Editing a minibinder against IS3 element protein InsF

The target is IS3 element protein InsF, from Gammaproteobacteria.

Target sequence: MRNSVSQVTDITYIRIHEGWLYLAVVIDLFSRLVVGWPMKSRITTDLVLDALLMALLRRNPKNKVLIHSDQGSQYTSHEWQTFLKHHNLESSMSRRGNCHDNAVAESFFQLLKRERIKKKIYLSRDEAKSDIFEYIEMFYNSKRRHGSIGQCSPLEYEMTHQQMAKYV

Starting binder: EPSVPVRQLILKMRAVIEDPNIKESIKNMLREKIRIFENEEEDPIDVLGKIIKRLENEKTPILKILLEYAQRLKRDFEAQ

Predicted starting complex, target first:
Amino acid sequence: MRNSVSQVTDITYIRIHEGWLYLAVVIDLFSRLVVGWPMKSRITTDLVLDALLMALLRRNPKNKVLIHSDQGSQYTSHEWQTFLKHHNLESSMSRRGNCHDNAVAESFFQLLKRERIKKKIYLSRDEAKSDIFEYIEMFYNSKRRHGSIGQCSPLEYEMTHQQMAKYV
Amino acid sequence: EPSVPVRQLILKMRAVIEDPNIKESIKNMLREKIRIFENEEEDPIDVLGKIIKRLENEKTPILKILLEYAQRLKRDFEAQ
């Protein structure tokens, strides 16, 4: 049965003049759409929970959602597990090695860094957040074509397949 | 232009507006608050407070999730 939605979540950091900015993402493994992407100054449980809330709000899932993560402490915490249970989410924690799921998040981070951040050291946290928002929402999700999904952007792929799926 | 956390909230509010099971009165409130955010007409903390108050007794699952998200964002702004 293909009614389950699989997503991957991971964290990266971005250099800013004030120090570091941390980006958590939740990415849909079917469409490659980035559905959650909060940014904060610290790696905390709050950062990863906000990513899941964003994903839930964007997807409004009707079916079970499987969340893939690494074994980081933020993903093994009691608070994380309680949150997943409360929101009917299931975890799948990579034992060093669900390379395919981890590779999706890693590939996105490489694209972000190579295509937008490059060699920048942002002057402020707000400048970085604005630049990354524009990349994710205005370019990556809506316009950036991907060979793995038939030369569609993630949003185009979602709309095409969402329309077909909801009339069965 | 509003801050990124507010712009992210706007995207989530628009997704909720598209849910056919949500009362139109709530959708209209969300549309109005989006306009206020976009035009920066009020302090985001105050706008968030009004959203939270309007949603605090709603039982629809997606609205409870939006409430939780709004509460967390308001706390983030208040901590700065």

Every structure and outcome here is a computed prediction, and none has been tested in the laboratory.

1. Is it an upgrade to change the binder's isoleucine 65 to valine, arginine 72 to lysine and aspartate 76 to glutamate? Prediction: no, a large downgrade, with no reliable placement on the target. In the parent, the best design so far, these residues lie on helix 4. Ile65 rests against the target's Leu56 and Leu57, Arg72 forms salt bridges with its Asp46 and Asp50, and Asp76 pairs with its Lys40. Every edit conserves chemical character but alters reach or shape, and we cannot single one out. The starting design remains the parent.

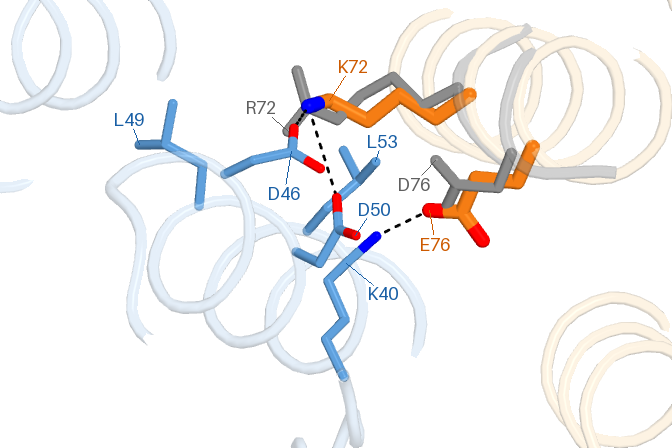
Arginine 72 to lysine and aspartate 76 to glutamate near the target's Lys40, Asp46 and Asp50, with old side chains gray, new ones orange and target residues blue. Here and below, any dashes link polar atoms that lie close in one sampled model; the discussion ignores those that don't recur across predictions.

2. If proline 5 to glutamate were adopted, would it be worth keeping? Prediction: yes, binding improves greatly. Pro5, on helix 1, has no lasting contact with the target, whereas Glu5 lies against the target's Lys129 and forms a salt bridge with it. The new charge pair probably outweighs the contact lost between the binder's Tyr69 and the target's Leu53. Glu5 is carried forward.

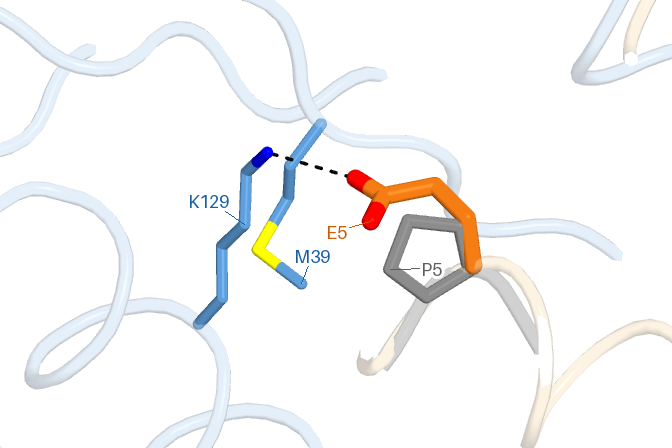
Proline 5 to glutamate, beside the target's Met39 and Lys129.

3. Do glutamine 8 to glutamate, isoleucine 62 to methionine and arginine 72 to histidine together weaken or strengthen the binder's grip? Prediction: they weaken it sharply, leaving the binding arrangement uncertain. In the parent, Gln8 hydrogen-bonds to the backbone of the target's Trp37, and Ile62 meets the target's Leu57 and Asn60. Histidine is shorter than arginine and mostly uncharged, so it seems a poor partner for the target's aspartates, though the other edits may also contribute. None is kept.

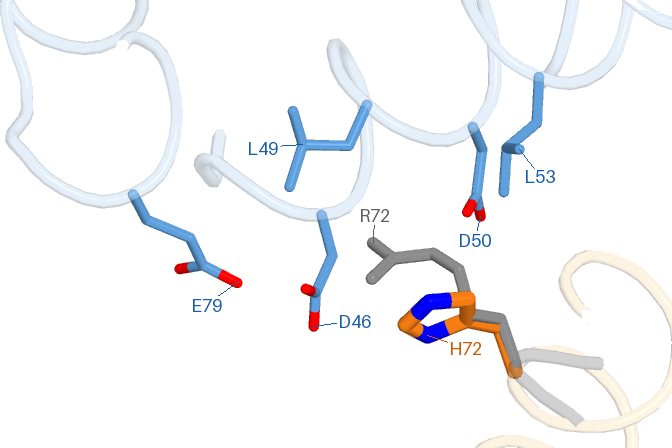
Arginine 72 to histidine, laid onto the parent's pose near the target's Asp46, Leu49, Asp50 and Leu53.

4. Is the combination of glutamate 5 to aspartate, aspartate 19 to asparagine and glutamate 68 to serine an upgrade? Prediction: no, a steep downgrade. Asp5 retains the salt bridge to the target's Lys129 but no longer nestles against it. Loop residue 19 only grazes the target's Asn60, before and after. On helix 4, Ser68 still meets the target's Leu53 but lacks glutamate's hydrogen bond to its His87. That loss is a plausible cause, though it is not tested alone. The parent stays.

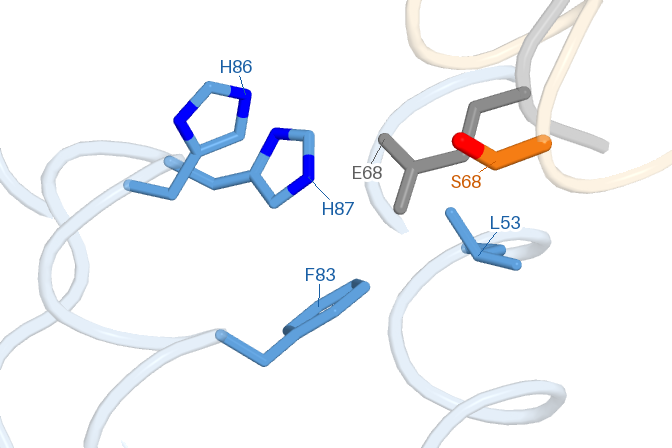
Glutamate 68 to serine, with the target's Leu53, Phe83, His86 and His87.

5. Would aspartate 19 to threonine be worth keeping on its own? Prediction: no, binding declines. Both side chains merely brush the target's Asn60, and the binder's Tyr69 even regains contact with the target's Leu53. These contacts do not explain the decline. Asp19 stays.

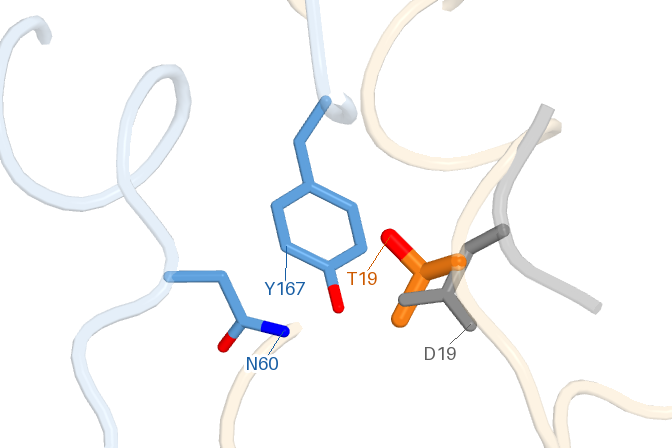
Aspartate 19 to threonine, near the target's Asn60 and Tyr167.

6. Can you tell whether valine 4 to aspartate, glutamate 5 to tyrosine and glutamine 8 to arginine loosen or tighten the grip? Prediction: they loosen it greatly, and no dependable complex emerges. The parent's Val4 sits against the target's Lys129, Ser130 and Phe133. Aspartate would bring a charge beside that aromatic ring, tyrosine cannot form Glu5's salt bridge, and arginine may crowd the space Gln8 fills by the target's Trp37 and Met54. Any of these could matter, and all are dropped.

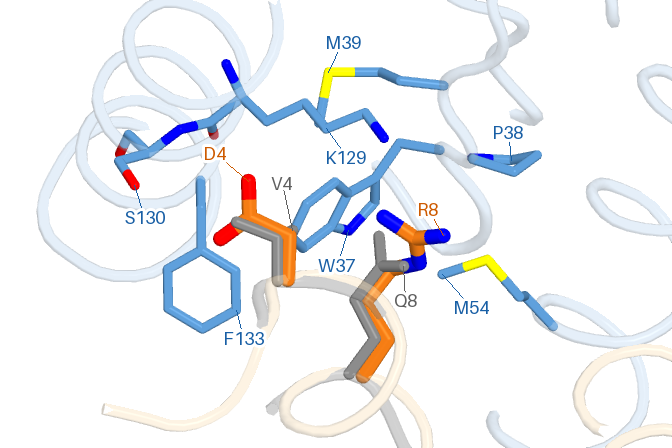
Glutamine 8 to arginine and valine 4 to aspartate, laid onto the parent's pose near the target's Trp37, Met54, Lys129 and Phe133.

7. Is arginine 72 to glutamate an upgrade? Prediction: no, a large downgrade; this edit alone leaves the binder without a credible placement. Besides its salt bridges, Arg72 hydrogen-bonds to the backbone of the target's Asp46 and lies along its Leu49 and Leu53. Glutamate would face the target's Asp46 and Asp50 with a like charge, presumably turning attraction into repulsion. Arg72 is retained.

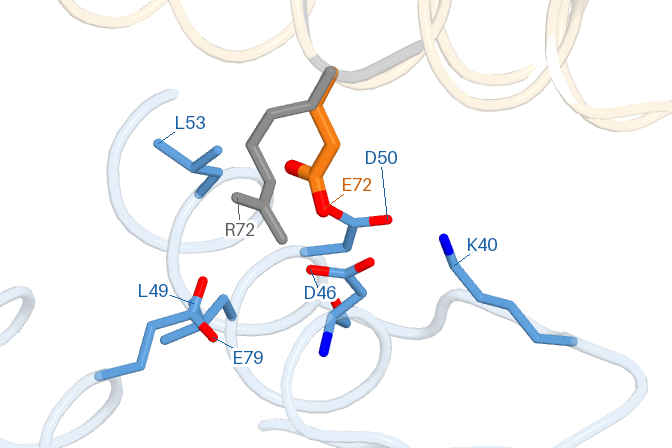
Arginine 72 to glutamate, laid onto the parent's pose among the target's Lys40, Asp46, Leu49, Asp50 and Leu53.

8. If lysine 50 to glutamine, isoleucine 62 to leucine and isoleucine 65 to threonine were adopted, would they be worth keeping? Prediction: yes, binding improves. The binder's residue 50, on helix 3, makes no persistent target contact in either form. Leu62 still meets the target's Leu57 and Asn60, and the smaller, more polar Thr65 still meets its Leu56 and Leu57. With the partners unchanged, the contacts neither explain the gain nor assign it to one edit. This variant becomes the parent.

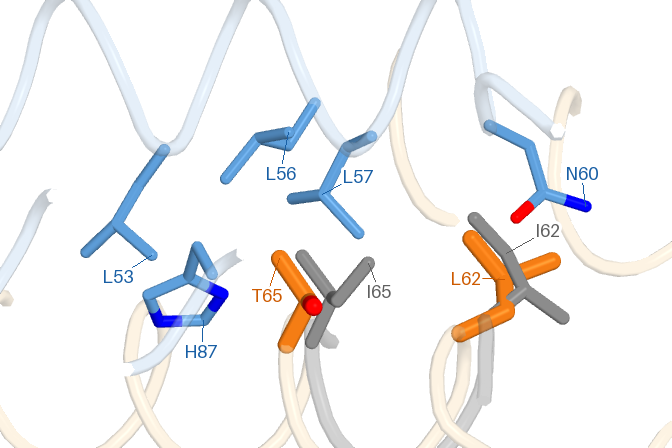
Isoleucine 65 to threonine and isoleucine 62 to leucine, by the target's Leu56, Leu57 and Asn60.

9. Does glutamine 8 to glutamate, by itself, weaken or strengthen the grip? Prediction: it weakens it. Glu8 still touches the target's Trp37 and Phe133 but loses the hydrogen bond to the Trp37 backbone and the contact with the target's Met54. The binder's Arg7 also leaves the target's Phe133. Glutamine's amide can donate a hydrogen bond and a carboxylate cannot, which likely matters, as may the charge in these nonpolar surroundings. Gln8 stays.

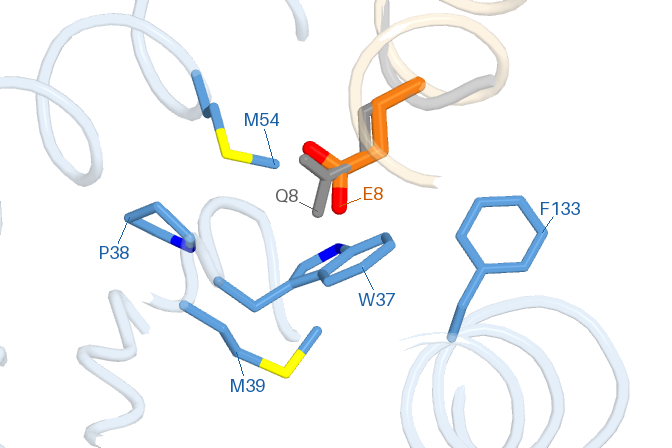
Glutamine 8 to glutamate, among the target's Trp37, Met54 and Phe133.

10. Is arginine 7 to valine an upgrade? Prediction: no, a large downgrade. Either residue touches the target's Phe133, but the binder's Gln8 loses its hydrogen bond to the target's Trp37, and the binder's Leu11 parts from the target's Glu137. A new salt bridge from the binder's Arg75 to the target's Asp46 does not appear to compensate. Perhaps helix 1 sits differently in this variant, making the damage indirect. Arg7 remains.

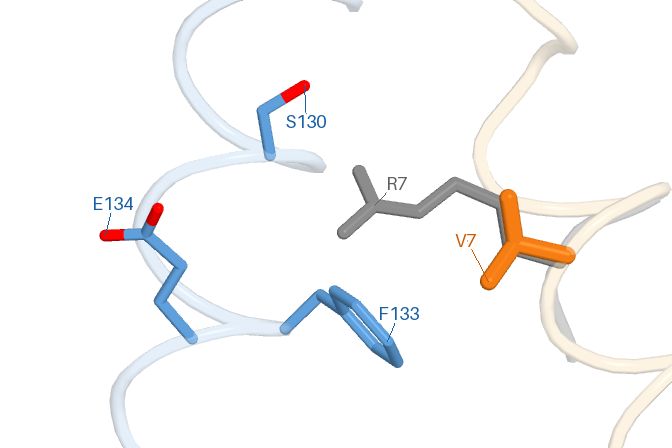
Arginine 7 to valine, beside the target's Ser130, Phe133 and Glu134.

11. Would lysine 12 to valine be worth adopting? Prediction: yes, binding improves. Lys12, on helix 1, lies against the target's Met54 and Leu57 but holds its positive charge near the target's Arg58. Val12 keeps those nonpolar contacts and settles against Arg58 too, as does the binder's Ala15. Removing the repulsion probably lets the surfaces fit more closely. Val12 joins the parent.

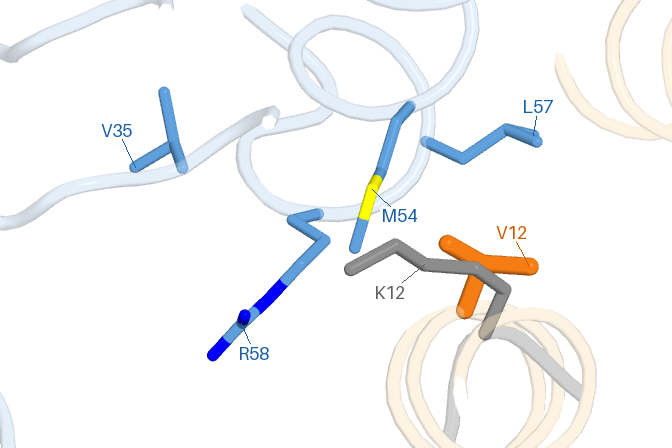
Lysine 12 to valine, with the target's Met54, Leu57 and Arg58.

12. Does returning leucine 62 to isoleucine weaken or strengthen the grip? Prediction: neither; it is essentially unchanged. Both isomers contact the target's Leu57 and Asn60, so this site seems indifferent to where the side chain branches. That also suggests Leu62 is not the main source of the gain in variant 8. The parent keeps leucine.

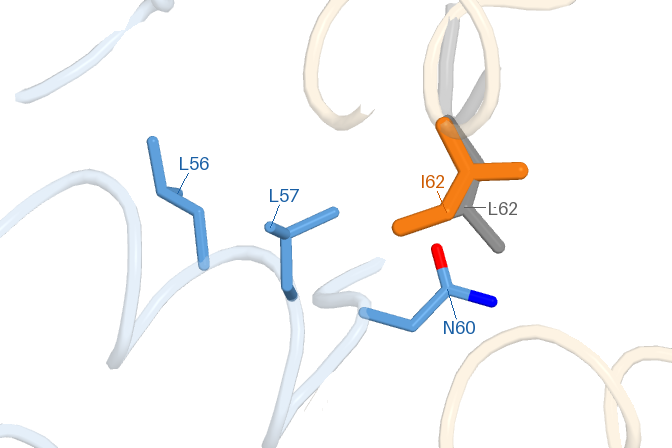
Leucine 62 to isoleucine, near the target's Leu56, Leu57 and Asn60.

13. Is alanine 15 to tyrosine an upgrade? Prediction: no, more of a sidegrade. Tyr15 keeps alanine's contact with the target's Arg58 and adds a hydrogen bond to it. However, the binder's Val12 loses the target's Met54 and Arg58, and the binder's Leu11 loses the target's Phe133. The large ring seems to gain its bond at its neighbors' expense. Ala15 stays.

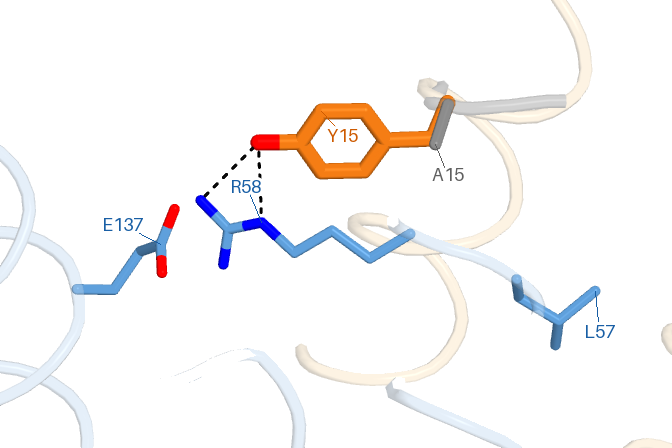
Alanine 15 to tyrosine, by the target's Leu57, Arg58 and Glu137.

14. If arginine 7 to aspartate, leucine 66 to isoleucine and arginine 72 to tyrosine were adopted, would they be worth keeping? Prediction: no, binding declines steeply, and the binder's position becomes uncertain. In the parent, Arg7 meets the target's Phe133, and Leu66, on helix 4, meets its Leu57. Tyrosine cannot reproduce Arg72's salt bridges. Although the edits are not separated here, every variant replacing Arg72 fares similarly, which points toward that position. The parent is unchanged.

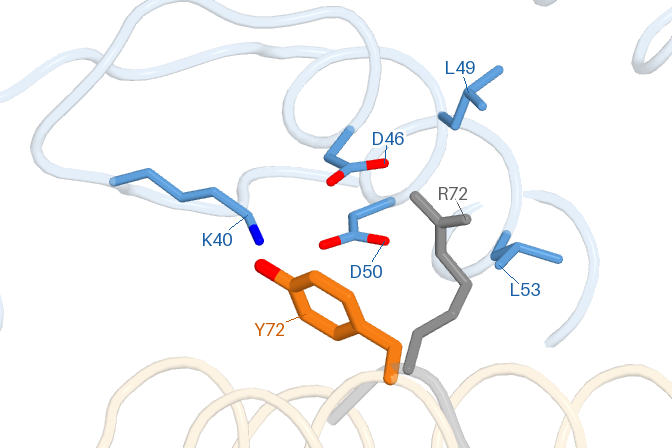
Arginine 72 to tyrosine, laid onto the parent's pose near the target's Asp46, Leu49 and Asp50.

15. Would you say aspartate 76 to asparagine weakens or strengthens the grip? Prediction: neither; it stays about the same. Asp76 forms a salt bridge with the target's Lys40 but also sits near the target's negative Asp50. Neutral Asn76 makes only glancing contact with either, so the lost attraction and the relieved repulsion may cancel. Asp76 is retained.

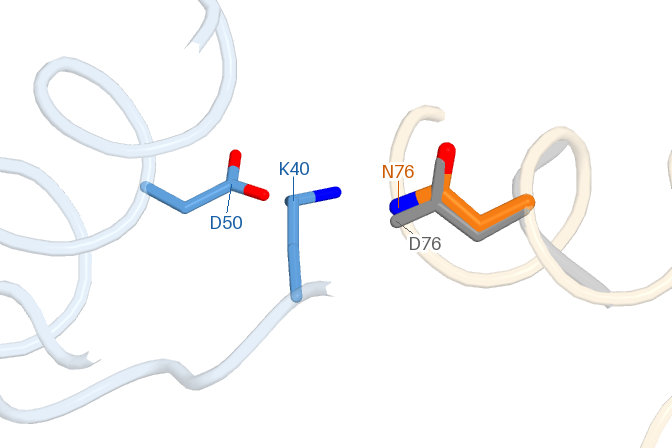
Aspartate 76 to asparagine, near the target's Lys40 and Asp50.

16. Are glutamate 5 to aspartate, arginine 7 to valine and aspartate 76 to tyrosine together an upgrade? Prediction: no, a sidegrade. Asp5 keeps the salt bridge to the target's Lys129, Val7 touches its Phe133, and Tyr76 trades a salt bridge for packing against its Lys40. The binder's Val4 exchanges the target's Ser130 for Trp37, while the binder's Gln8 and Leu11 lose the target's Phe133. Notice that Val7, so costly in variant 10, appears here without a net penalty and with Gln8's hydrogen bond intact. Its effect seems to depend on the surrounding sequence. These edits are not kept.

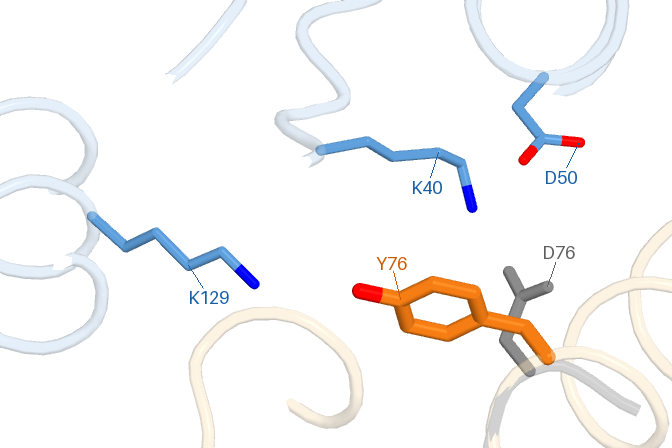
Aspartate 76 to tyrosine, with the target's Lys40, Asp50 and Lys129.

The best design overall is variant 11, predicted to bind far better than the start, with a confidently modelled interface. It carries proline 5 to glutamate, lysine 12 to valine, lysine 50 to glutamine, isoleucine 62 to leucine and isoleucine 65 to threonine.

Final binder: EPSVEVRQLILVMRAVIEDPNIKESIKNMLREKIRIFENEEEDPIDVLGQIIKRLENEKTPLLKTLLEYAQRLKRDFEAQ

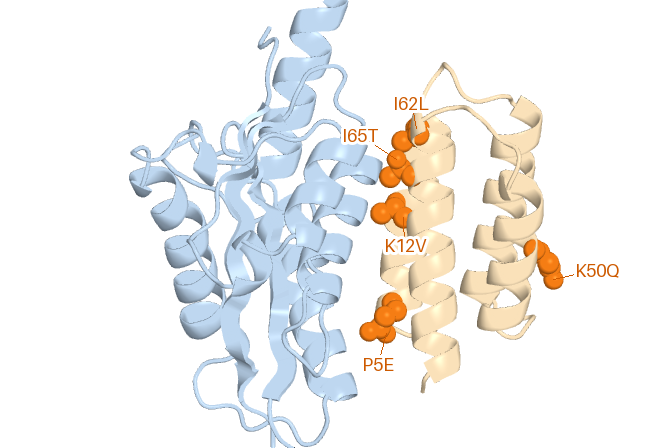
The whole final complex, with the target pale blue, the binder pale orange and side chains that differ from the start as orange spheres.

What, then, does this target want? On the binder's helix 1, the predictions favor glutamate at 5 for the target's Lys129, a neutral amide at 8 for its Trp37 backbone, and a small nonpolar residue at 12 beside its Met54, Leu57 and Arg58. The binder's Val4, Arg7 and Leu11 cover the target's Phe133, and arginine is the safer choice at 7. In the following loop, aspartate is preferred to threonine at 19.

On helix 4, the predictions favor arginine at 72, facing the target's Asp46 and Asp50. The binder's Leu62, Thr65, Leu66 and Tyr69 gather around the target's Leu57, with isoleucine equally acceptable at 62. The binder's Glu68 hydrogen-bonds to the target's His87 and seems worth preserving, while position 76 can do without its charge.

The predictions argue against a negative charge at binder positions 8 or 72 and a positive one at 12, and they show no net benefit from extra bulk at 15.